User: What does this starting design look like, and how does it sit on its target, an ArsR-family transcriptional regulator from Rhodobacter sp. SW2?

Target sequence: MLEQAEVTTAFLRAISHPARLVILCRLAEGPANVGDLEAFTGLPQAEVSKHLARLRADGLVAAERLGRARTYALTDMRASRIMRTLYCEFCAPESDQLV

Starting minibinder, 84 residues: MSKFLELMKELMEKARKIASDEEREALDEVYEIIKDSGSIPEIDEAIPMLLSMVQSTDNPELKELLKTMLIILNAYRFYKKQHQ

Computed backbone of the complex, before any changes:
């Protein structure tokens, strides 16, 4: 329980940072390499890599090696669930809302 | 009719009121990209533009509005990708 609360807190802090929010949102769609994230964010490689290092340290993202390239993926399914919740609260028509 | 376009229009109007002339031009560009449909290509064009504005603005109130727009835009993109 405390370990899950600490991961949840780290996730909430990460999404309060706009660049890390965008990176997490892209990774919720599926794995991506640094080049994909550069294109999606408009940020230079060094900055993307710095944010990825922070997300890895917080346990939110893992790197996988595919030959010479690294692919990053979420370790925590909560990003996907949070994105669905945000859609329901802010974007969906009222007829699609559960409450 | 989704809440997405209504919310983005409302946030853009609030942001325009407190933005500099240069920031207002950038906001208008983003709005023109997404205003009709908010398709995936349009959203993917808008995201780096909004993120750049968040990082460059010295106006903390505008910064919070831009962050809110980023959240809404990314949530909507996620929905659209799941329903392609």
């Amino acid at each position: 329980m405390l370990e899950q609360a600490e991961v949840t807190t780290a996730f909430l802090r990460a999404i309060s940072h706009p660049a890390r929010l965008v990176i997490l949102c892209r990774l919720a769609e599926g794995p991506a390499n640094v080049g994909d994230l550069e294109a999606f964010t408009g940020l230079p490689q060094a900055e993307v890599s710095k944010h990825l290092a922070r997300l890895r340290a917080d346990g939110l993202v893992a790197a996988e090696r595919l030959g010479r390239a690294r692919t990053y993926a979420l370790t925590d399914m909560r990003a996907s669930r949070i994105m669905r919740t945000l859609y329901c609260e802010f974007c969906a028509p009222e007829s699609d809302q559960l409450v | 009719m989704s809440k997405f376009l209504e919310l983005m229009k409302e946030l853009m109007e609030k942001a325009r009121k407190i933005a500099s002339d240069e920031e207002r031009e950038a906001l208008d560009e983003v709005y023109e990209i997404i205003k009709d449909s908010g398709s995936i290509p349009e959203i993917d064009e808008a995201i780096p533009m909004l993120l750049s504005m968040v990082q460059s603005t010295d106006n903390p109130e505008l910064k919070e509005l831009l962050k809110t727009m980023l959240i809404i835009l990314n949530a909507y993109r996620f929905y659209k990708k799941q329903h392609q």

Expert: Binder helices 3 and 4 cover a largely hydrophobic target surface around P18, L21, V22 and F40. Helix 4 continues toward target E29 and Y87, while helix 1 meets target F90 and C91. All structures and binding effects here are predictions from modelled interfaces, not measurements. Each variant is compared with the incumbent, the best design so far.

User: Suppose someone swaps in D44F. Is that a predicted upgrade?

Expert: No, a large downgrade. D44, in binder helix 3, only grazes target F40. An aromatic partner might seem suitable, but the variant has no reliable placement, leaving the cause unclear.

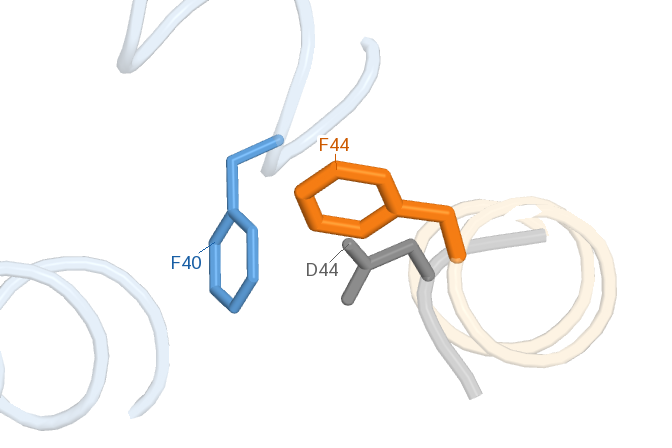
D44F near target F40, with the old side chain gray, the new one orange and target residues blue. Dashes in these pictures mark polar contacts in a single prediction; the text counts only contacts that most of the models share.

User: Is P48V likely to make the binder stickier?

Expert: No, likely less sticky. This helix 3 proline lightly brushes target F40, T41 and G42. The valine variant's position is uncertain, and such faint contacts don't explain the loss.

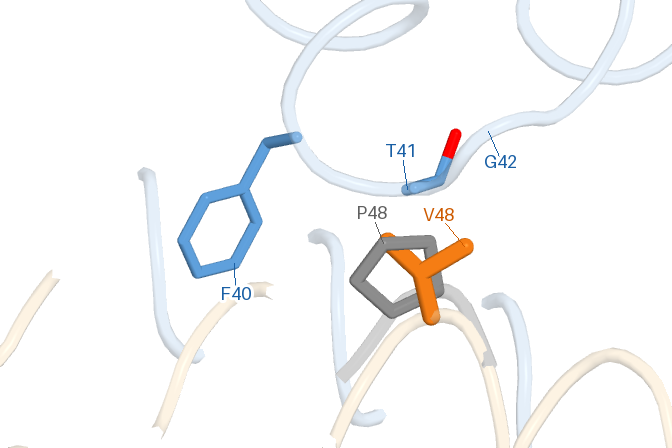
P48V beside target F40, T41 and G42.

User: Is Y79E expected to enhance or reduce affinity?

Expert: Expected to reduce it. Y79, in binder helix 4, rests against target Y87. The variant cannot be placed dependably, but a charged carboxylate is plausibly a poor substitute for ring contact.

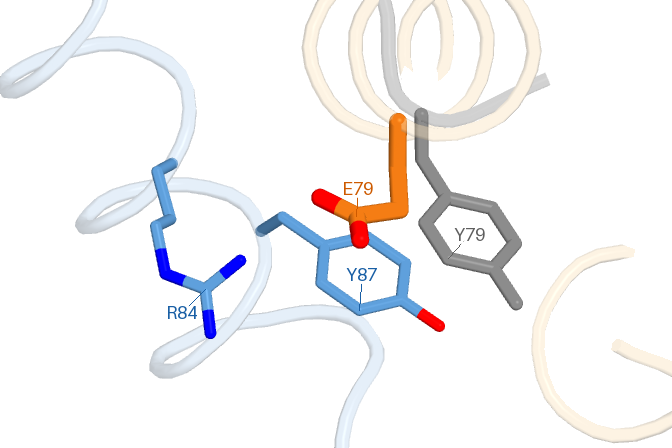
Y79E with target R84 and Y87.

User: Pick the word for F78Y's predicted binding: stronger or weaker?

Expert: Neither; about equal. This helix 4 ring touches target A28, S80 and M83 either way. Tyrosine also reaches target E29, without evident benefit.

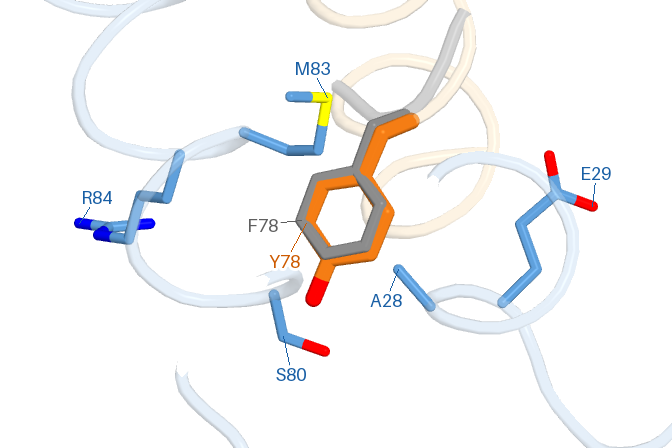
F78Y among target A28, E29, S80, M83 and R84.

User: Would F4L be an upgrade in the model?

Expert: No, more of a wash. In helix 1, leucine loses phenylalanine's contact with target C91, and binder K3 lets go of it too. Those contacts appear dispensable.

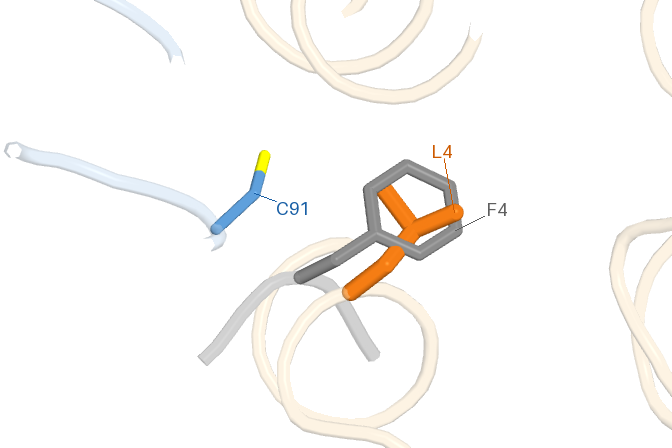
F4L near target C91.

User: Is L51R+I71V likely to be stickier?

Expert: No, likely far less sticky, with no trustworthy binding arrangement. L51, in helix 3, nestles among target P18, A19, V22, T41 and L43; I71, in helix 4, meets target L21 and L86. Burying a charge and trimming a hydrophobic side chain could each hurt.

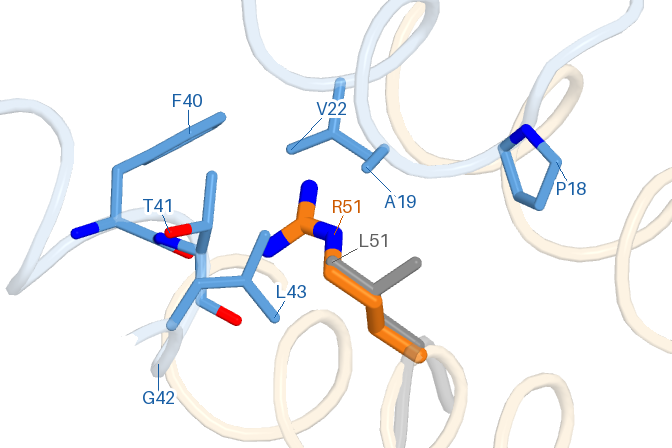
L51R overlaid on the earlier pose, near target P18, A19, V22, T41 and L43.

User: Should R77L be affinity-enhancing or affinity-reducing?

Expert: Expected to be strongly reducing. From helix 4, R77 forms a salt bridge with target E29 and leans on target F40. Leucine cannot pair with that charge, which may be why the model finds no convincing fit.

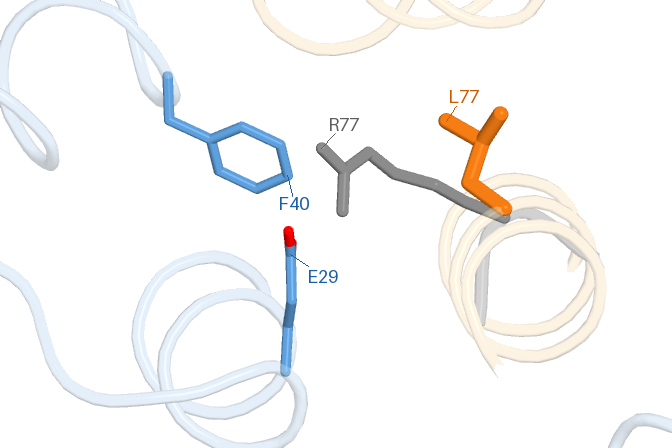
R77L overlaid on the earlier pose, with target E29 and F40.

User: Is I72M predicted to bind more strongly or more weakly?

Expert: About equally. In helix 4, isoleucine skims target F90 and C91, whereas methionine settles against F90. Binder F78 gains target R84 while binder Y76 loses target C91, perhaps an even trade.

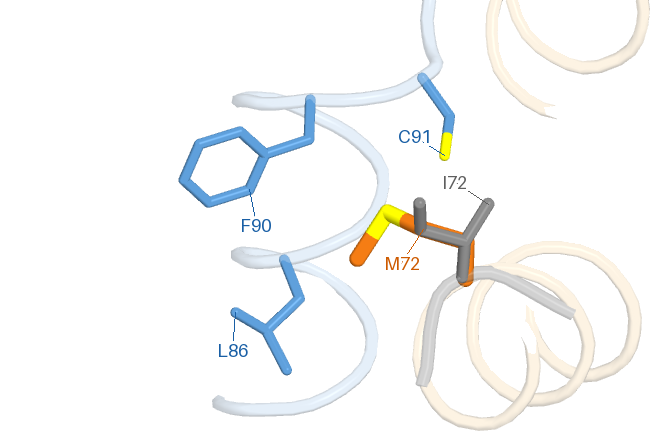
I72M near target L86, F90 and C91.

User: Suppose the replacements are L51T+F78I. A predicted upgrade?

Expert: No, a large downgrade, and the docking is unresolved. Threonine puts a smaller, polar group where L51 covers the target's P18–V22 patch; isoleucine removes the ring against target A28, S80 and M83. Either could be responsible.

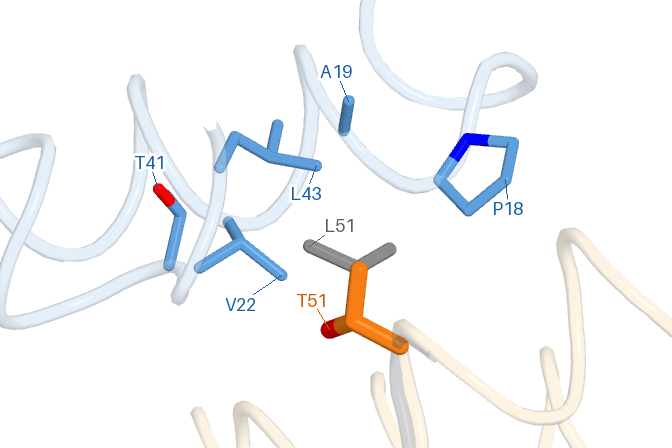
L51T overlaid on the earlier pose, near target P18, A19, V22, T41 and L43.

User: Is R77Y likely to make it stickier?

Expert: No, likely much less sticky, again without a dependable placement. Tyrosine could in principle lie against target F40, but like leucine it cannot form the salt bridge to target E29. That suggests the charge matters.

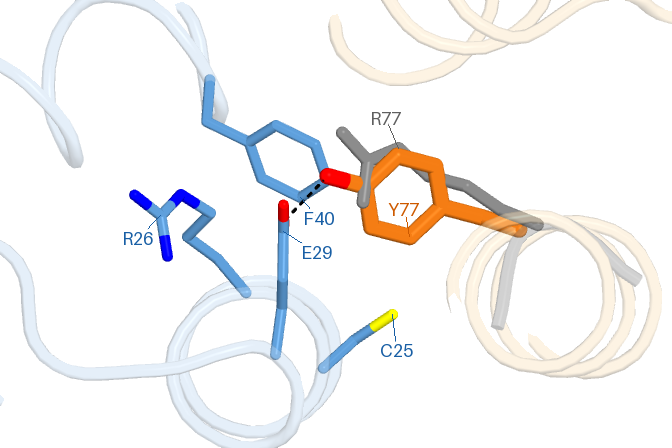
R77Y with target C25, R26, E29 and F40.

User: Is K67M expected to be enhancing or reducing?

Expert: Expected to be enhancing. In helix 4, lysine touches only target P18; methionine adds target S16 and L21, and binder L70 also reaches L21. An uncharged chain probably suits this greasy surface, although some contacts with target L86, F90 and C91 disappear. K67M joins the incumbent.

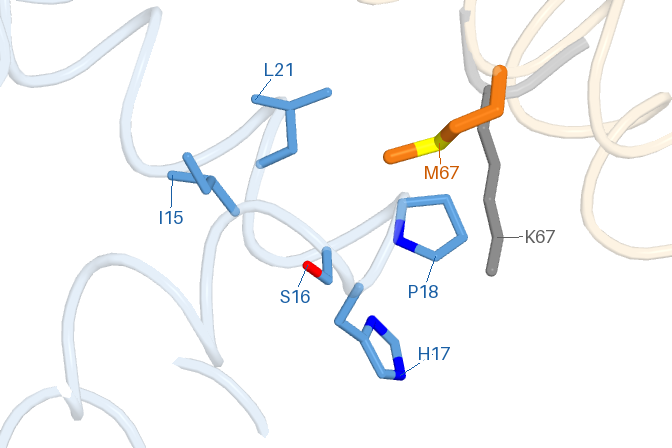
K67M beside target S16, P18 and L21.

User: Stronger or weaker predicted binding for Y79H?

Expert: Stronger, so it is carried forward. Histidine keeps the contact with target Y87 and adds a hydrogen bond to it. Binder L7 and Y76 also regain target F90 and C91, respectively. Unlike glutamate, histidine offers polarity while keeping a ring, which may be the difference.

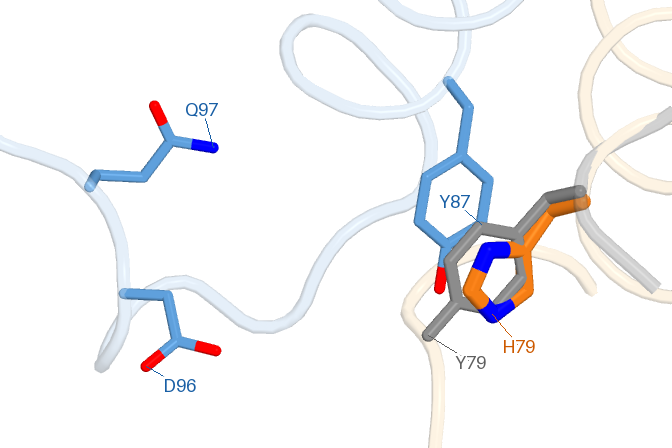
Y79H with target Y87, D96 and Q97.

User: Would swapping in Q55R+F78L be a modelled upgrade?

Expert: No, more of a wash. Helix 3's Q55 now only grazes the target, whereas arginine contacts target L43 and forms a salt bridge with target E47. Leucine at 78 trades target S80 for E29. Binder Q82 gains a hydrogen bond to target R84, but binder H79 loses its own. Gains and losses may cancel.

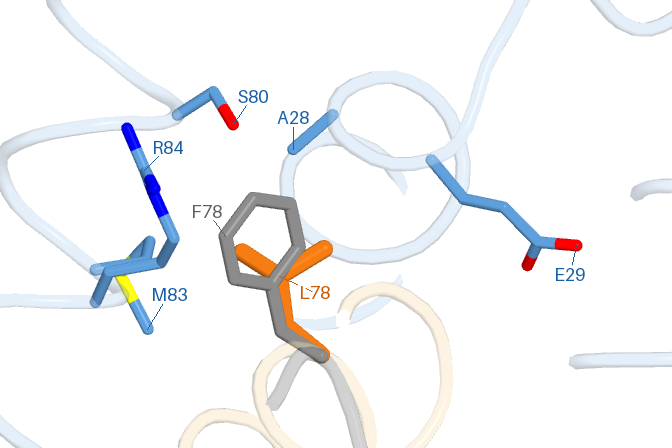
F78L among target A28, E29, S80, M83 and R84.

User: Is the binder's I47E likely to add stickiness?

Expert: No, it is likely far less sticky, and where it sits is uncertain. This helix 3 isoleucine lies against target V22 and F40, where a carboxylate would probably lose water without finding a partner.

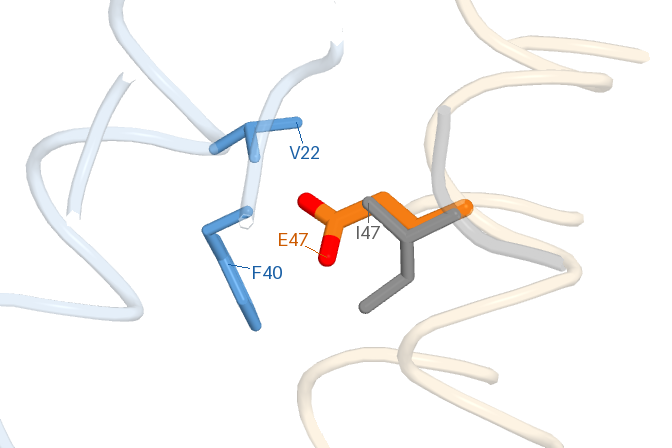
I47E overlaid on the earlier pose, with target V22 and F40.

User: Is I71Y+N74L expected to raise or lower affinity?

Expert: Expected to raise it greatly, and both enter the incumbent. Tyrosine keeps isoleucine's contact with target L21, reaches target L86 and hydrogen-bonds to the backbone of target I15. Further along helix 4, N74 touches only target C25, while leucine adds target L21, V22 and F40. Binder M67 loses target L21, and binder L7 loses target F90. Fuller hydrophobic coverage and a polar anchor could both help; their shares cannot be separated.

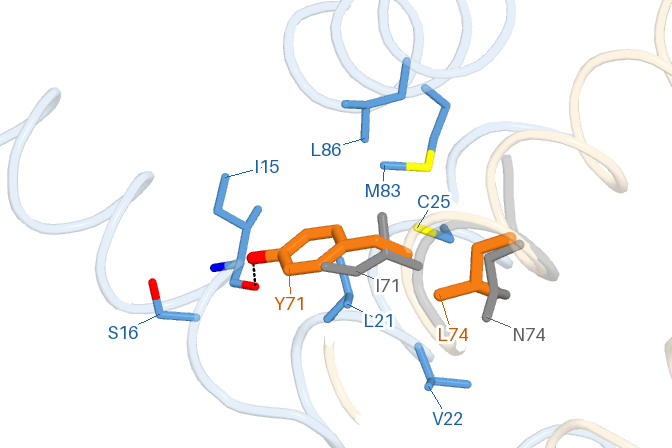
I71Y+N74L with target I15, L21, V22, C25 and L86.

User: Which word fits L7T's predicted binding, stronger or weaker?

Expert: Weaker. Helix 1's L7 hardly reaches target F90, while threonine hydrogen-bonds to that residue's backbone. The contacts don't explain the decline; perhaps leucine supports the binder's own fold.

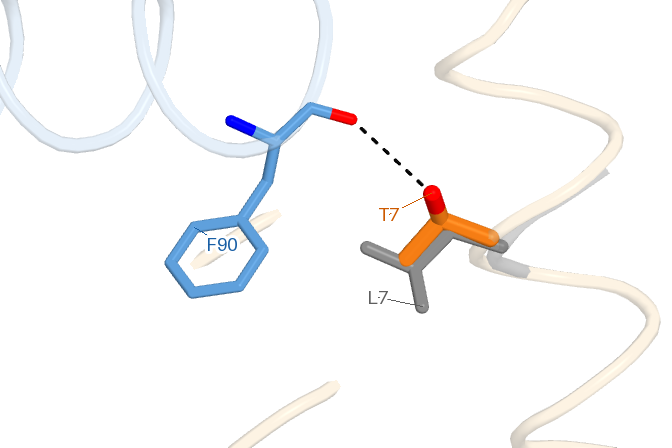
L7T near target F90.

User: Suppose P48K goes in. Does the model see an upgrade?

Expert: No, a wash. Lysine firms up proline's faint contacts with target F40, T41 and G42 and hydrogen-bonds to the backbone of target A39. But binder I47 loses target F40, and binder Y76 loses target C91, possibly offsetting the gains.

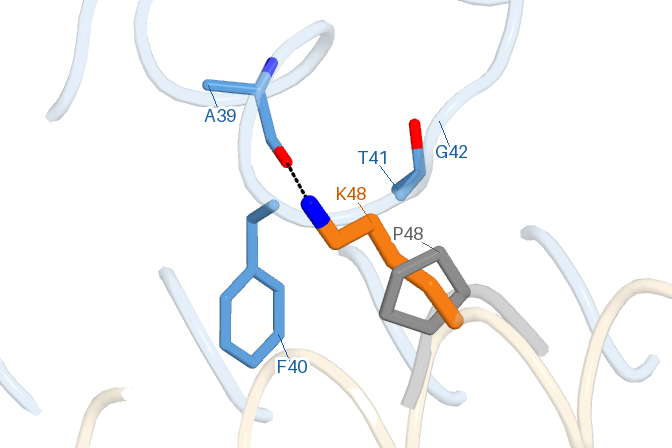
P48K beside target A39, F40, T41 and G42.

User: Is L70Y likely to be stickier?

Expert: No, likely far less sticky. L70, in helix 4, fits against target P18, L21 and V22. Tyrosine may be too bulky there, though the model gives no settled complex to confirm it.

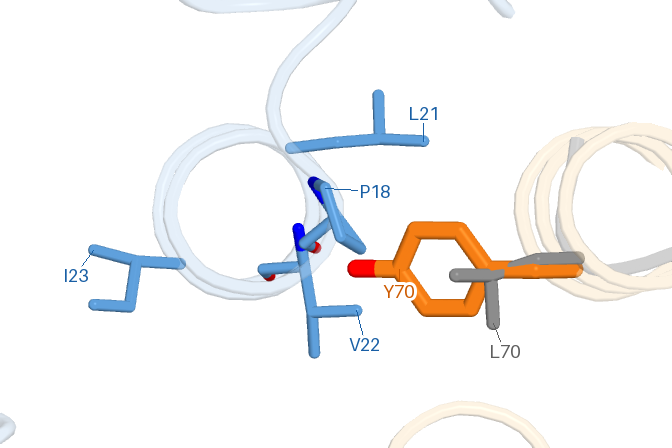
L70Y overlaid on the earlier pose, with target P18, L21, V22 and I23.

User: What is expected of L51M+A75E, enhanced or reduced affinity?

Expert: Expected to be greatly reduced. Methionine keeps leucine's partners except target T41. Helix 4's A75 tucks against target M83, L86 and Y87, while glutamate retains only Y87, and binder K3 and F4 lose their hold on the target. A charge in alanine's snug spot is a plausible culprit, but methionine may contribute.

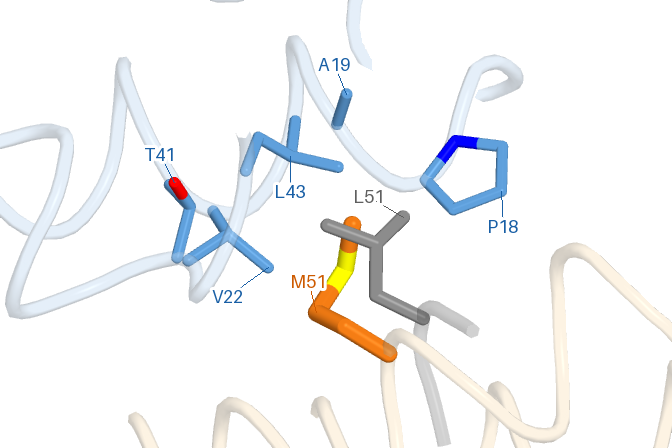
L51M among target P18, A19, V22, T41 and L43.

User: Which design comes out best overall?

Expert: The one carrying K67M+I71Y+N74L+Y79H. It is predicted to bind far better than the start, with a confidently modelled interface.

Final sequence: MSKFLELMKELMEKARKIASDEEREALDEVYEIIKDSGSIPEIDEAIPMLLSMVQSTDNPELKELLMTMLYILLAYRFHKKQHQ

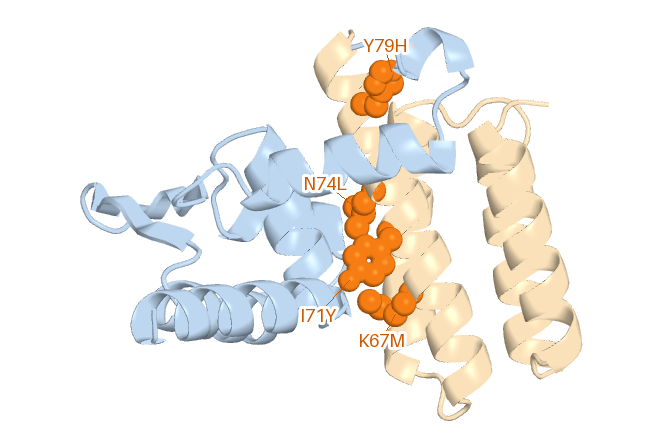
The final complex, target pale blue and binder pale orange, with side chains that differ from the start as orange spheres.

User: What does this target want from a binder?

Expert: The predictions favor hydrophobic side chains over the target's P18, L21, V22, C25 and F40 surface: binder I47, L51, M67, L70 and L74. Around that core, they favor Y71 reaching the target's I15 backbone, R77 pairing with target E29, and H79 against target Y87. Binder A75 is best left small, and position 78 accepts phenylalanine or tyrosine. The evidence for 51, 71, 74 and 75 comes only from paired replacements.

They disfavor charge in the hydrophobic patch, a bulky ring at binder position 70, glutamate at 79 and the loss of R77's positive charge. Lightly touching positions need care too, since D44F, P48V and L7T all fare worse, and an added hydrogen bond or salt bridge does not guarantee better predicted binding.